Researcher: The target is an HTH tetR-type domain-containing protein: MSPREDQQSRKQHILEAAAVLFAERGYYKTTTADVARAVGVTQPYVFHFFKSKEELYLAVLEQASKQIYYAFESVEARPEELKESLGLAFAKLLETHRNEILLVMMSYAIPEPAVREFTRQCFDVVYDRLKARFEQAGFPNPGNEASAFIGTGLVISLSESVGLSKLLPWC

The starting binder, numbered sequentially like the target, is this nanobody: EVQLVESGGGLVQAGGSLRLFCAASGFSFLFYQAAWLRQAPGKRREWVALIKANGKTNYADSVKDRFTISRDNAKNTVSLQMNSLKPEDTAIYFCARVLLSKPDLWGQGTQVTVSS

Backbone model:
Amino acid sequence: MSPREDQQSRKQHILEAAAVLFAERGYYKTTTADVARAVGVTQPYVFHFFKSKEELYLAVLEQASKQIYYAFESVEARPEELKESLGLAFAKLLETHRNEILLVMMSYAIPEPAVREFTRQCFDVVYDRLKARFEQAGFPNPGNEASAFIGTGLVISLSESVGLSKLLPWC
Amino acid sequence: EVQLVESGGGLVQAGGSLRLFCAASGFSFLFYQAAWLRQAPGKRREWVALIKANGKTNYADSVKDRFTISRDNAKNTVSLQMNSLKPEDTAIYFCARVLLSKPDLWGQGTQVTVSS
Repeated sequence: MSPREDQQSRKQHILEAAAVLFAERGYYKTTTADVARAVGVTQPYVFHFFKSKEELYLAVLEQASKQIYYAFESVEARPEELKESLGLAFAKLLETHRNEILLVMMSYAIPEPAVREFTRQCFDVVYDRLKARFEQAGFPNPGNEASAFIGTGLVISLSESVGLSKLLPWC
Repeated sequence: EVQLVESGGGLVQAGGSLRLFCAASGFSFLFYQAAWLRQAPGKRREWVALIKANGKTNYADSVKDRFTISRDNAKNTVSLQMNSLKPEDTAIYFCARVLLSKPDLWGQGTQVTVSS
């Protein structure tokens, strides 16, 4: 691997370990030292990539939010299949990147100003893109459809987090 | 590393146009606000233009209708189209990533000089 690919791989490994720890222990109980220990590196090594726990947490959220955004953007479906196809794209991400996706879907609960603002931006961007997709597909109330779709994602995330599948109304 | 790199500055005559570019690396502009600020000699750095993650924009009164900020999420860039340039637009122009209405990452800046 080239030096740039090695550096990117190491950054990605830190992000993956952080997502696990943040999901298991929560934002406040997790430290950059914990992440360094989990990866098998020093805390200064983690600091080389991320200047604070907050920056590390936001980077985890950014990567996961970007995955959700582009998974939805890559869906090509007929109008009558659009909601189901978007739902399958989200479900697939939840299967492959569970901790990261759940952290994004529950980030509204972190009372830090920078995290709340970033979370607001993420949902705002995704809402606007979903609304545009539903409008282009001819849905009569595309804003309501976007809100309902996001609401379904929150219910799925809650169900996964607490192991309560009966919350899913379509099952 | 996380950084912003500006380009496109230079010397232009009054009434001319320039387009500035800001390339981000190490993070994505997709969920961030971005801004252009400028600093003329002997003056404090001032806001020029802001673009929100959702694409909505805001401009300083002095550049409104002459400057246009835009984003290209696919290229991970933010740009500033500057038309009808005036000598008072002469400054170093800085790209910034913005969170909580405050810049939290800056570029090195690019010089724009508008001659009479």

Modeller: All structures here, and all effects on binding, are computed rather than measured.

Researcher: The binder's Phe31, in CDR1, rests against the target's Ser65, Lys66, Phe118, Cys122 and Val125. Would F31W be a step backward?

Modeller: Yes, predicted binding worsens sharply. The variant has no reliable placement on the target, perhaps because the larger ring overfills this pocket.

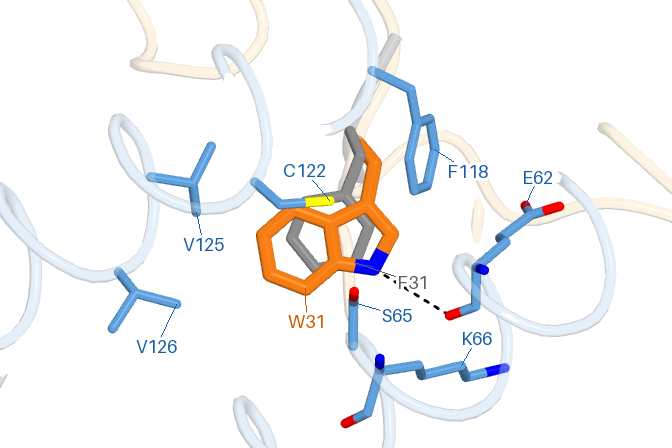
F31W, with the old side chain gray, the new one orange, and target residues including Phe118, Cys122 and Val125 blue. Each close-up shows one of several predicted models, with close polar atoms joined by dashes; some don't hold up in repeat predictions, and the text doesn't count them.

Researcher: In the binder's CDR3, Leu100 touches the target's Pro113, Ala114 and Glu117. Should L100F be avoided?

Modeller: Yes, computed binding drops steeply, and the pose becomes uncertain. A rigid aromatic ring may fit this helical surface poorly.

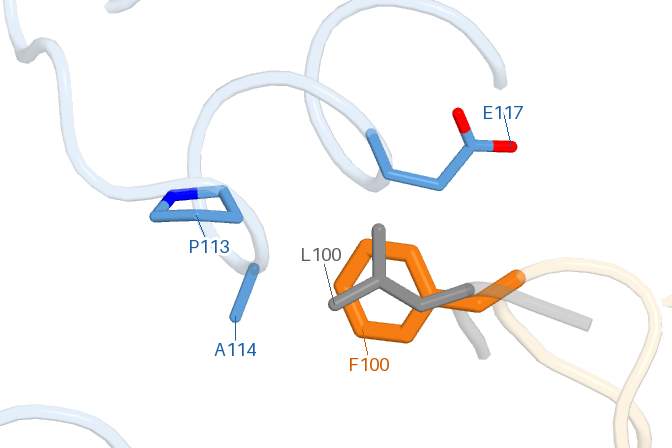
L100F beside target Pro113, Ala114 and Glu117.

Researcher: The neighbouring binder residue, Leu99, contacts target Ala114 and Glu117. With L99V, which way would binding move?

Modeller: Downward, the prediction says. There is no dependable structure to explain it, though valine may be too short to reach the helix.

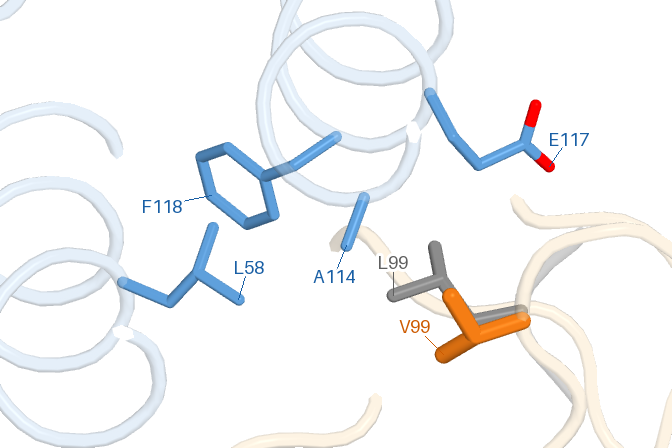
L99V with target Leu58, Ala114, Glu117 and Phe118.

Researcher: How does F31V, which shrinks the binder side chain lying against target Phe118, Cys122 and Val125, stack up against the parent?

Modeller: Far behind in predicted binding, so the starting design remains the parent. Its contacts cannot be assigned with confidence, but valine probably leaves much of the pocket empty.

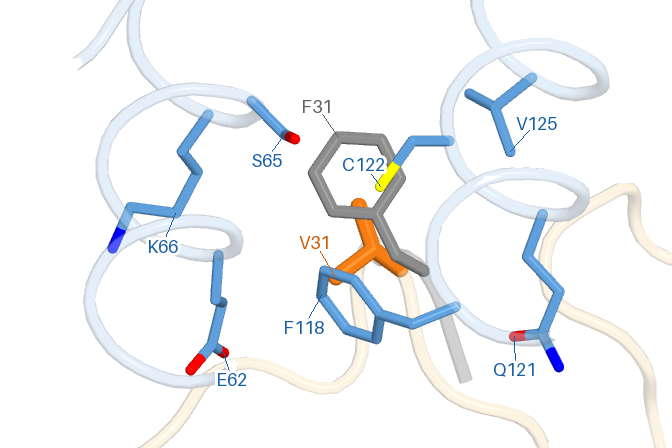
F31V among target residues including Ser65, Phe118, Cys122 and Val125.

Researcher: The binder's Tyr32, in CDR1, leans on target Phe118. With Y32W, is binding tightened or loosened?

Modeller: Greatly tightened, as modelled, and this becomes the parent. Trp32 keeps the Phe118 contact and hydrogen-bonds to target Glu62. The binder's Gln33 and Phe31 backbone both gain hydrogen bonds to target Gln121, while its Leu30 leaves target Lys66. The indole likely helps by combining aromatic packing with a well-placed donor.

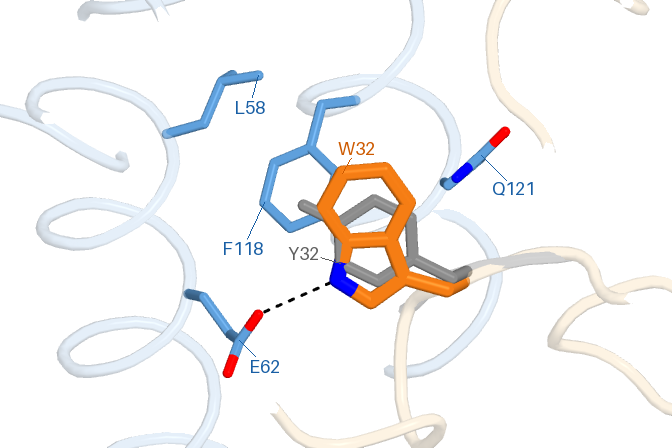
Y32W near target Leu58, Glu62, Phe118 and Gln121.

Researcher: So the binder's Gln33, also in CDR1, now bonds to target Gln121. Is binding better after Q33N, or not?

Modeller: Better, by prediction, and Y32W/Q33N is carried forward. Asn33 keeps that hydrogen bond, so the contacts alone don't explain the gain. A shorter amide may give up less flexibility to make it.

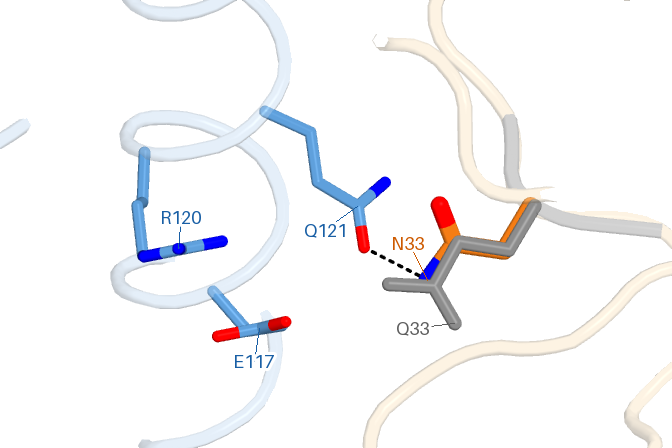
Q33N with target Glu117, Arg120 and Gln121.

Researcher: In this parent, binder Leu99 meets target Phe118 as well as Ala114 and Glu117. Would L99W set the binder back?

Modeller: Yes, expected binding is much worse, and no trustworthy pose emerges. Since valine also lost ground, the site seems to suit leucine's intermediate size.

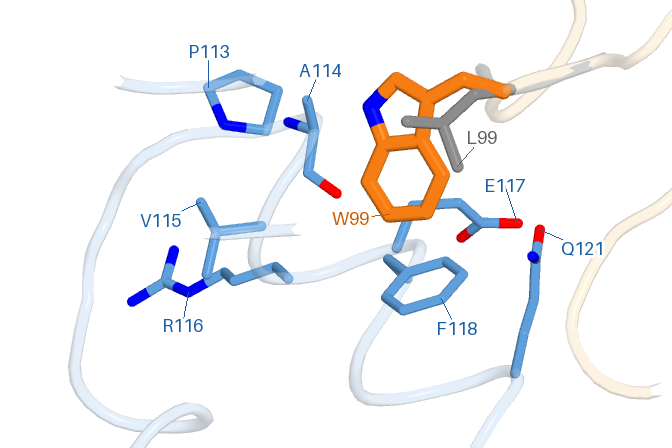
L99W laid onto the earlier design's pose, near target residues including Ala114, Glu117 and Phe118.

Researcher: The binder's Ser28, in CDR1, hydrogen-bonds through its backbone to target Glu62. Is S28D one to avoid?

Modeller: Not necessarily; it's predicted to be about neutral, and the parent stays. Asp28 retains the backbone bond and lies against target Lys66, forming a salt bridge. It also sits near the negative Glu62, so attraction and repulsion may cancel.

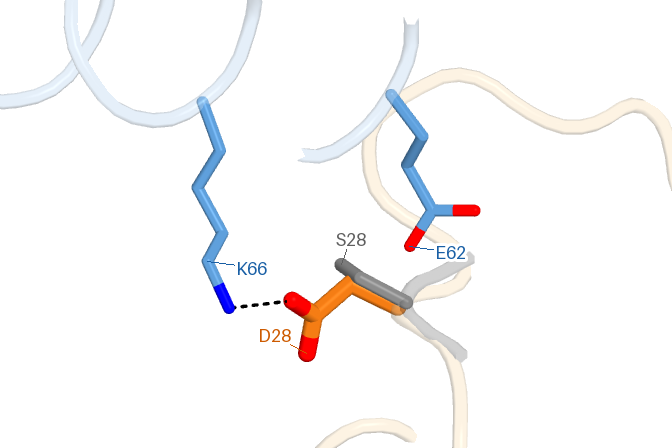
S28D beside target Glu62 and Lys66.

Researcher: If the parent acquired L100I, where its leucine covers target Pro113, Ala114 and Glu117, where would binding go?

Modeller: Down, according to the computation. Ile100 touches the same residues, leaving the loss unexplained, although branching nearer the backbone could make the fit less snug.

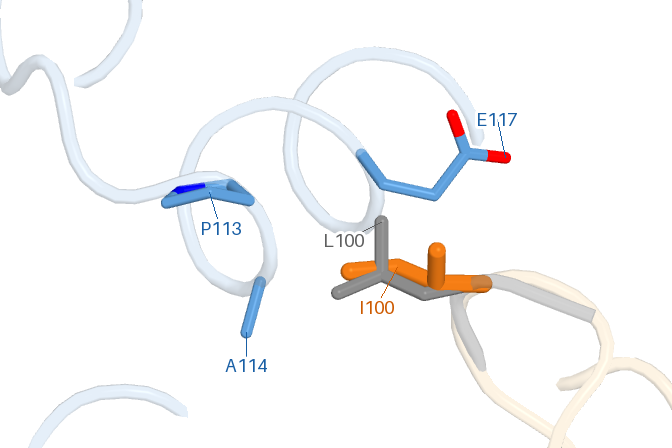
L100I with target Pro113, Ala114 and Glu117.

Researcher: The binder's Trp32 bonds to target Glu62 and contacts Phe118. How does W32F compare with the parent?

Modeller: It trails in modelled binding. Phe32 touches both residues but makes no hydrogen bond, and binder Leu99 loses target Phe118. Given that tyrosine was also poorer, the indole's reach and NH group probably matter beyond being aromatic.

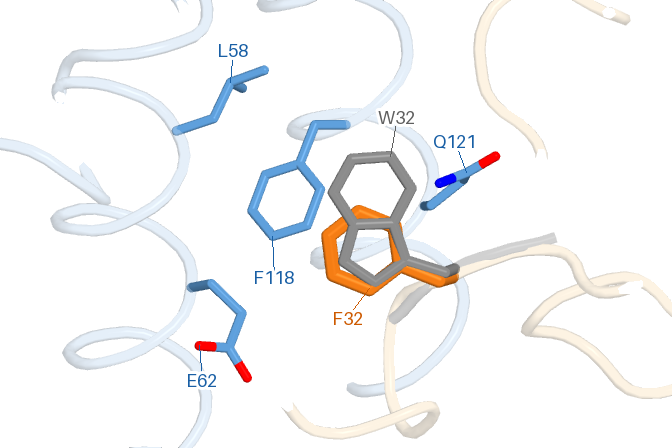
W32F near target Leu58, Glu62, Phe118 and Gln121.

Researcher: N33T replaces the binder amide that bonds to target Gln121. Does that tighten or loosen binding?

Modeller: The prediction is that it loosens. Thr33 only grazes Gln121, the binder's Phe31 backbone loses its bond there too, and its Leu99 parts from target Phe118. A new bond from the binder's Leu100 backbone to target Glu117 apparently cannot compensate. Threonine may lack the reach of either amide.

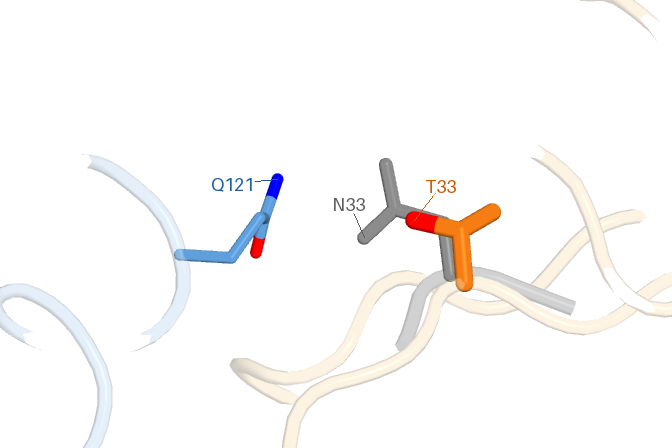
N33T beside target Gln121.

Researcher: Binder Phe31 still sits among target Ser65, Lys66, Phe118, Cys122 and Val125, its backbone bonded to Gln121. Does F31I improve binding?

Modeller: No, it's computed to be far worse. Ile31 keeps Ser65, Phe118 and the backbone bond and adds target Glu62, but loses Lys66, Cys122 and Val125. Binder Leu30 regains Lys66. Taken with valine and tryptophan, this suggests a pocket matched to a flat phenyl ring.

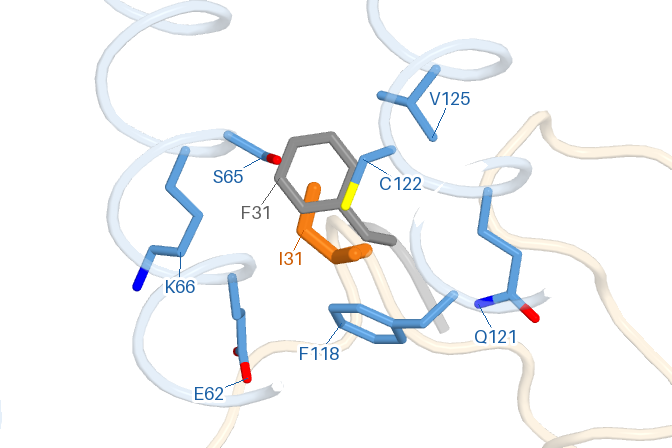
F31I among target residues including Glu62, Ser65, Phe118 and Gln121.

Researcher: In CDR2, the binder's Asn54 hydrogen-bonds to target Asp124. Would N54E be a step backward?

Modeller: Yes, a large one for predicted binding. The hydrogen bond disappears, and Glu54 brings its negative charge close to Asp124. Trading a donor for a repelling group is the likely cause.

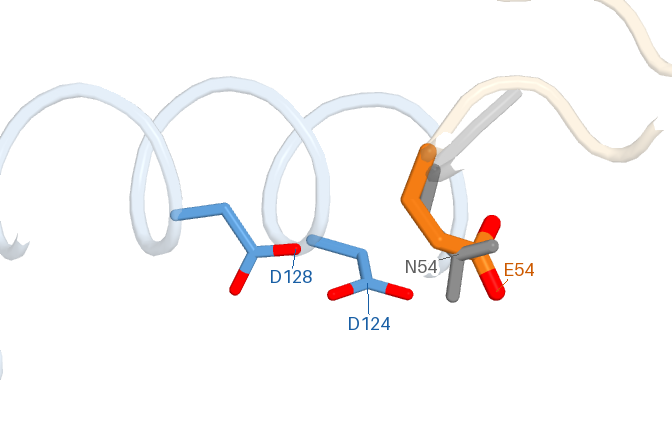
N54E near target Asp124 and Asp128.

Researcher: S28G removes the side chain from the binder serine whose backbone bonds to target Glu62. Should it be avoided?

Modeller: Not necessarily; modelled binding is about level, and the parent is kept. Gly28 makes the same backbone bond, suggesting that serine's side chain contributes little.

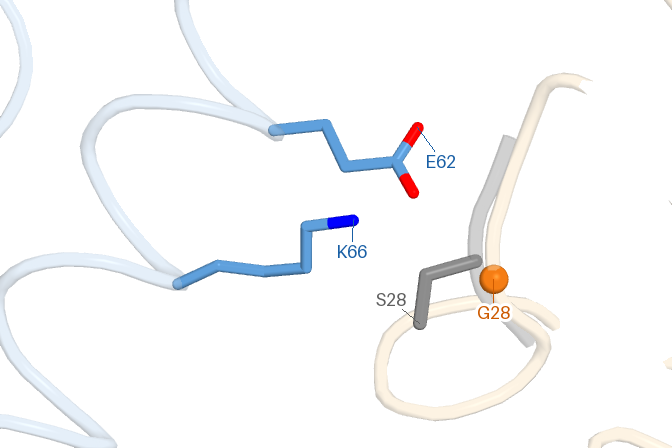
S28G with target Glu62 and Lys66.

Researcher: Suppose the parent takes on L100E, at the leucine facing target Pro113, Ala114 and Glu117. Which way does binding move?

Modeller: Steeply downward in the prediction, with no convincing pose. Glutamate probably sacrifices nonpolar packing and repels Glu117.

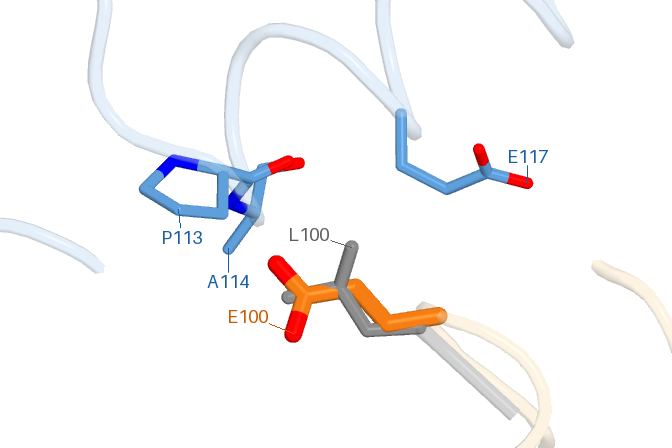
L100E beside target Pro113, Ala114 and Glu117.

Researcher: How does S28R, at that same binder backbone contact with target Glu62, stack up against the parent?

Modeller: Far behind on computed binding. Arg28 keeps the backbone bond, but binder Asn33 loses its hydrogen bond to target Gln121. The local contacts don't show why; a long, positive side chain near target Lys66 might shift the loop in a way aspartate and glycine do not.

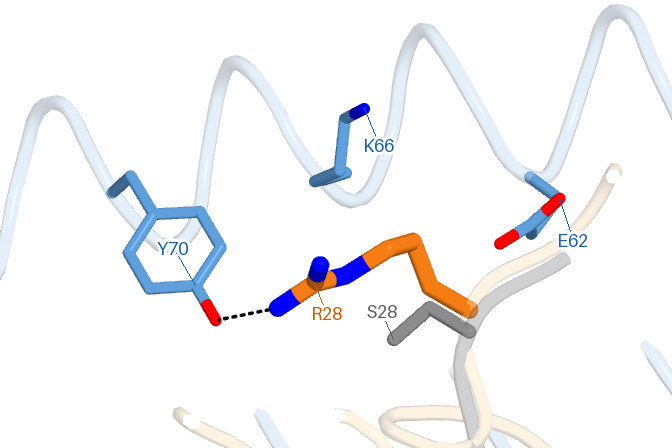
S28R near target Glu62, Lys66 and Tyr70.

Researcher: The binder's Ala53, in CDR2, just brushes target Val125. Is binding tighter or looser with A53P?

Modeller: It's predicted to be much looser. Pro53 actually makes fuller contact, against target Gln121 and Val125, so lost packing isn't the explanation. Proline's constrained backbone may strain the loop.

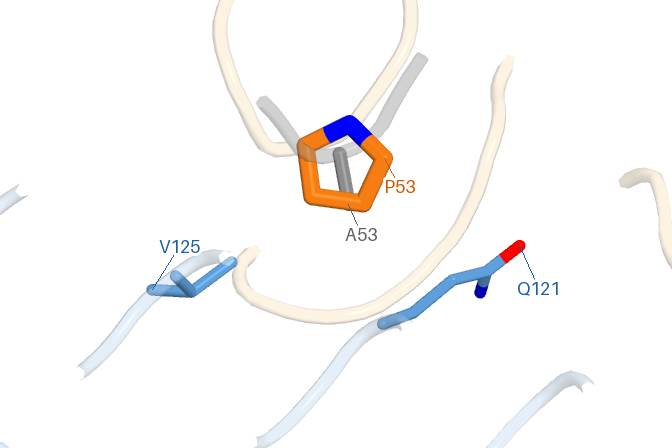
A53P with target Gln121 and Val125.

Researcher: Which design comes out best overall?

Modeller: Y32W/Q33N, with a confidently modelled interface and far better predicted binding than the start: EVQLVESGGGLVQAGGSLRLFCAASGFSFLFWNAAWLRQAPGKRREWVALIKANGKTNYADSVKDRFTISRDNAKNTVSLQMNSLKPEDTAIYFCARVLLSKPDLWGQGTQVTVSS

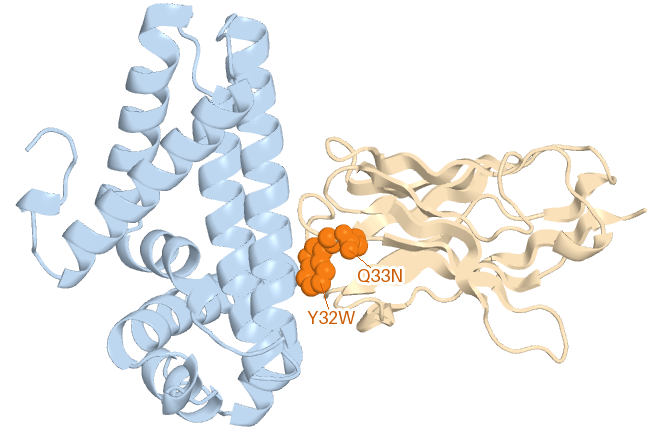
The final complex, with the target pale blue, the binder pale orange, and the changed binder side chains Trp32 and Asn33 as orange spheres.

Researcher: What does this target want from a binder?

Modeller: The predictions favor closely sized nonpolar side chains against its helices, edged by hydrogen bonds. In the binder's CDR1, that means phenylalanine at 31 for the pocket around target Phe118, Cys122 and Val125, tryptophan at 32 for target Glu62 and Phe118, and asparagine at 33 for target Gln121. They also favor a neutral donor such as asparagine at binder position 54, facing target Asp124, and leucines at 99 and 100 along target Pro113 to Phe118.

Binder position 28 works through its backbone, accepting serine, glycine or aspartate but not arginine. Elsewhere in the binder, the predictions argue against resizing or reshaping 31, 99 and 100, losing the hydrogen bonds at 32 and 33, placing glutamate at 54 or 100 beside the target's acids, and putting proline at 53.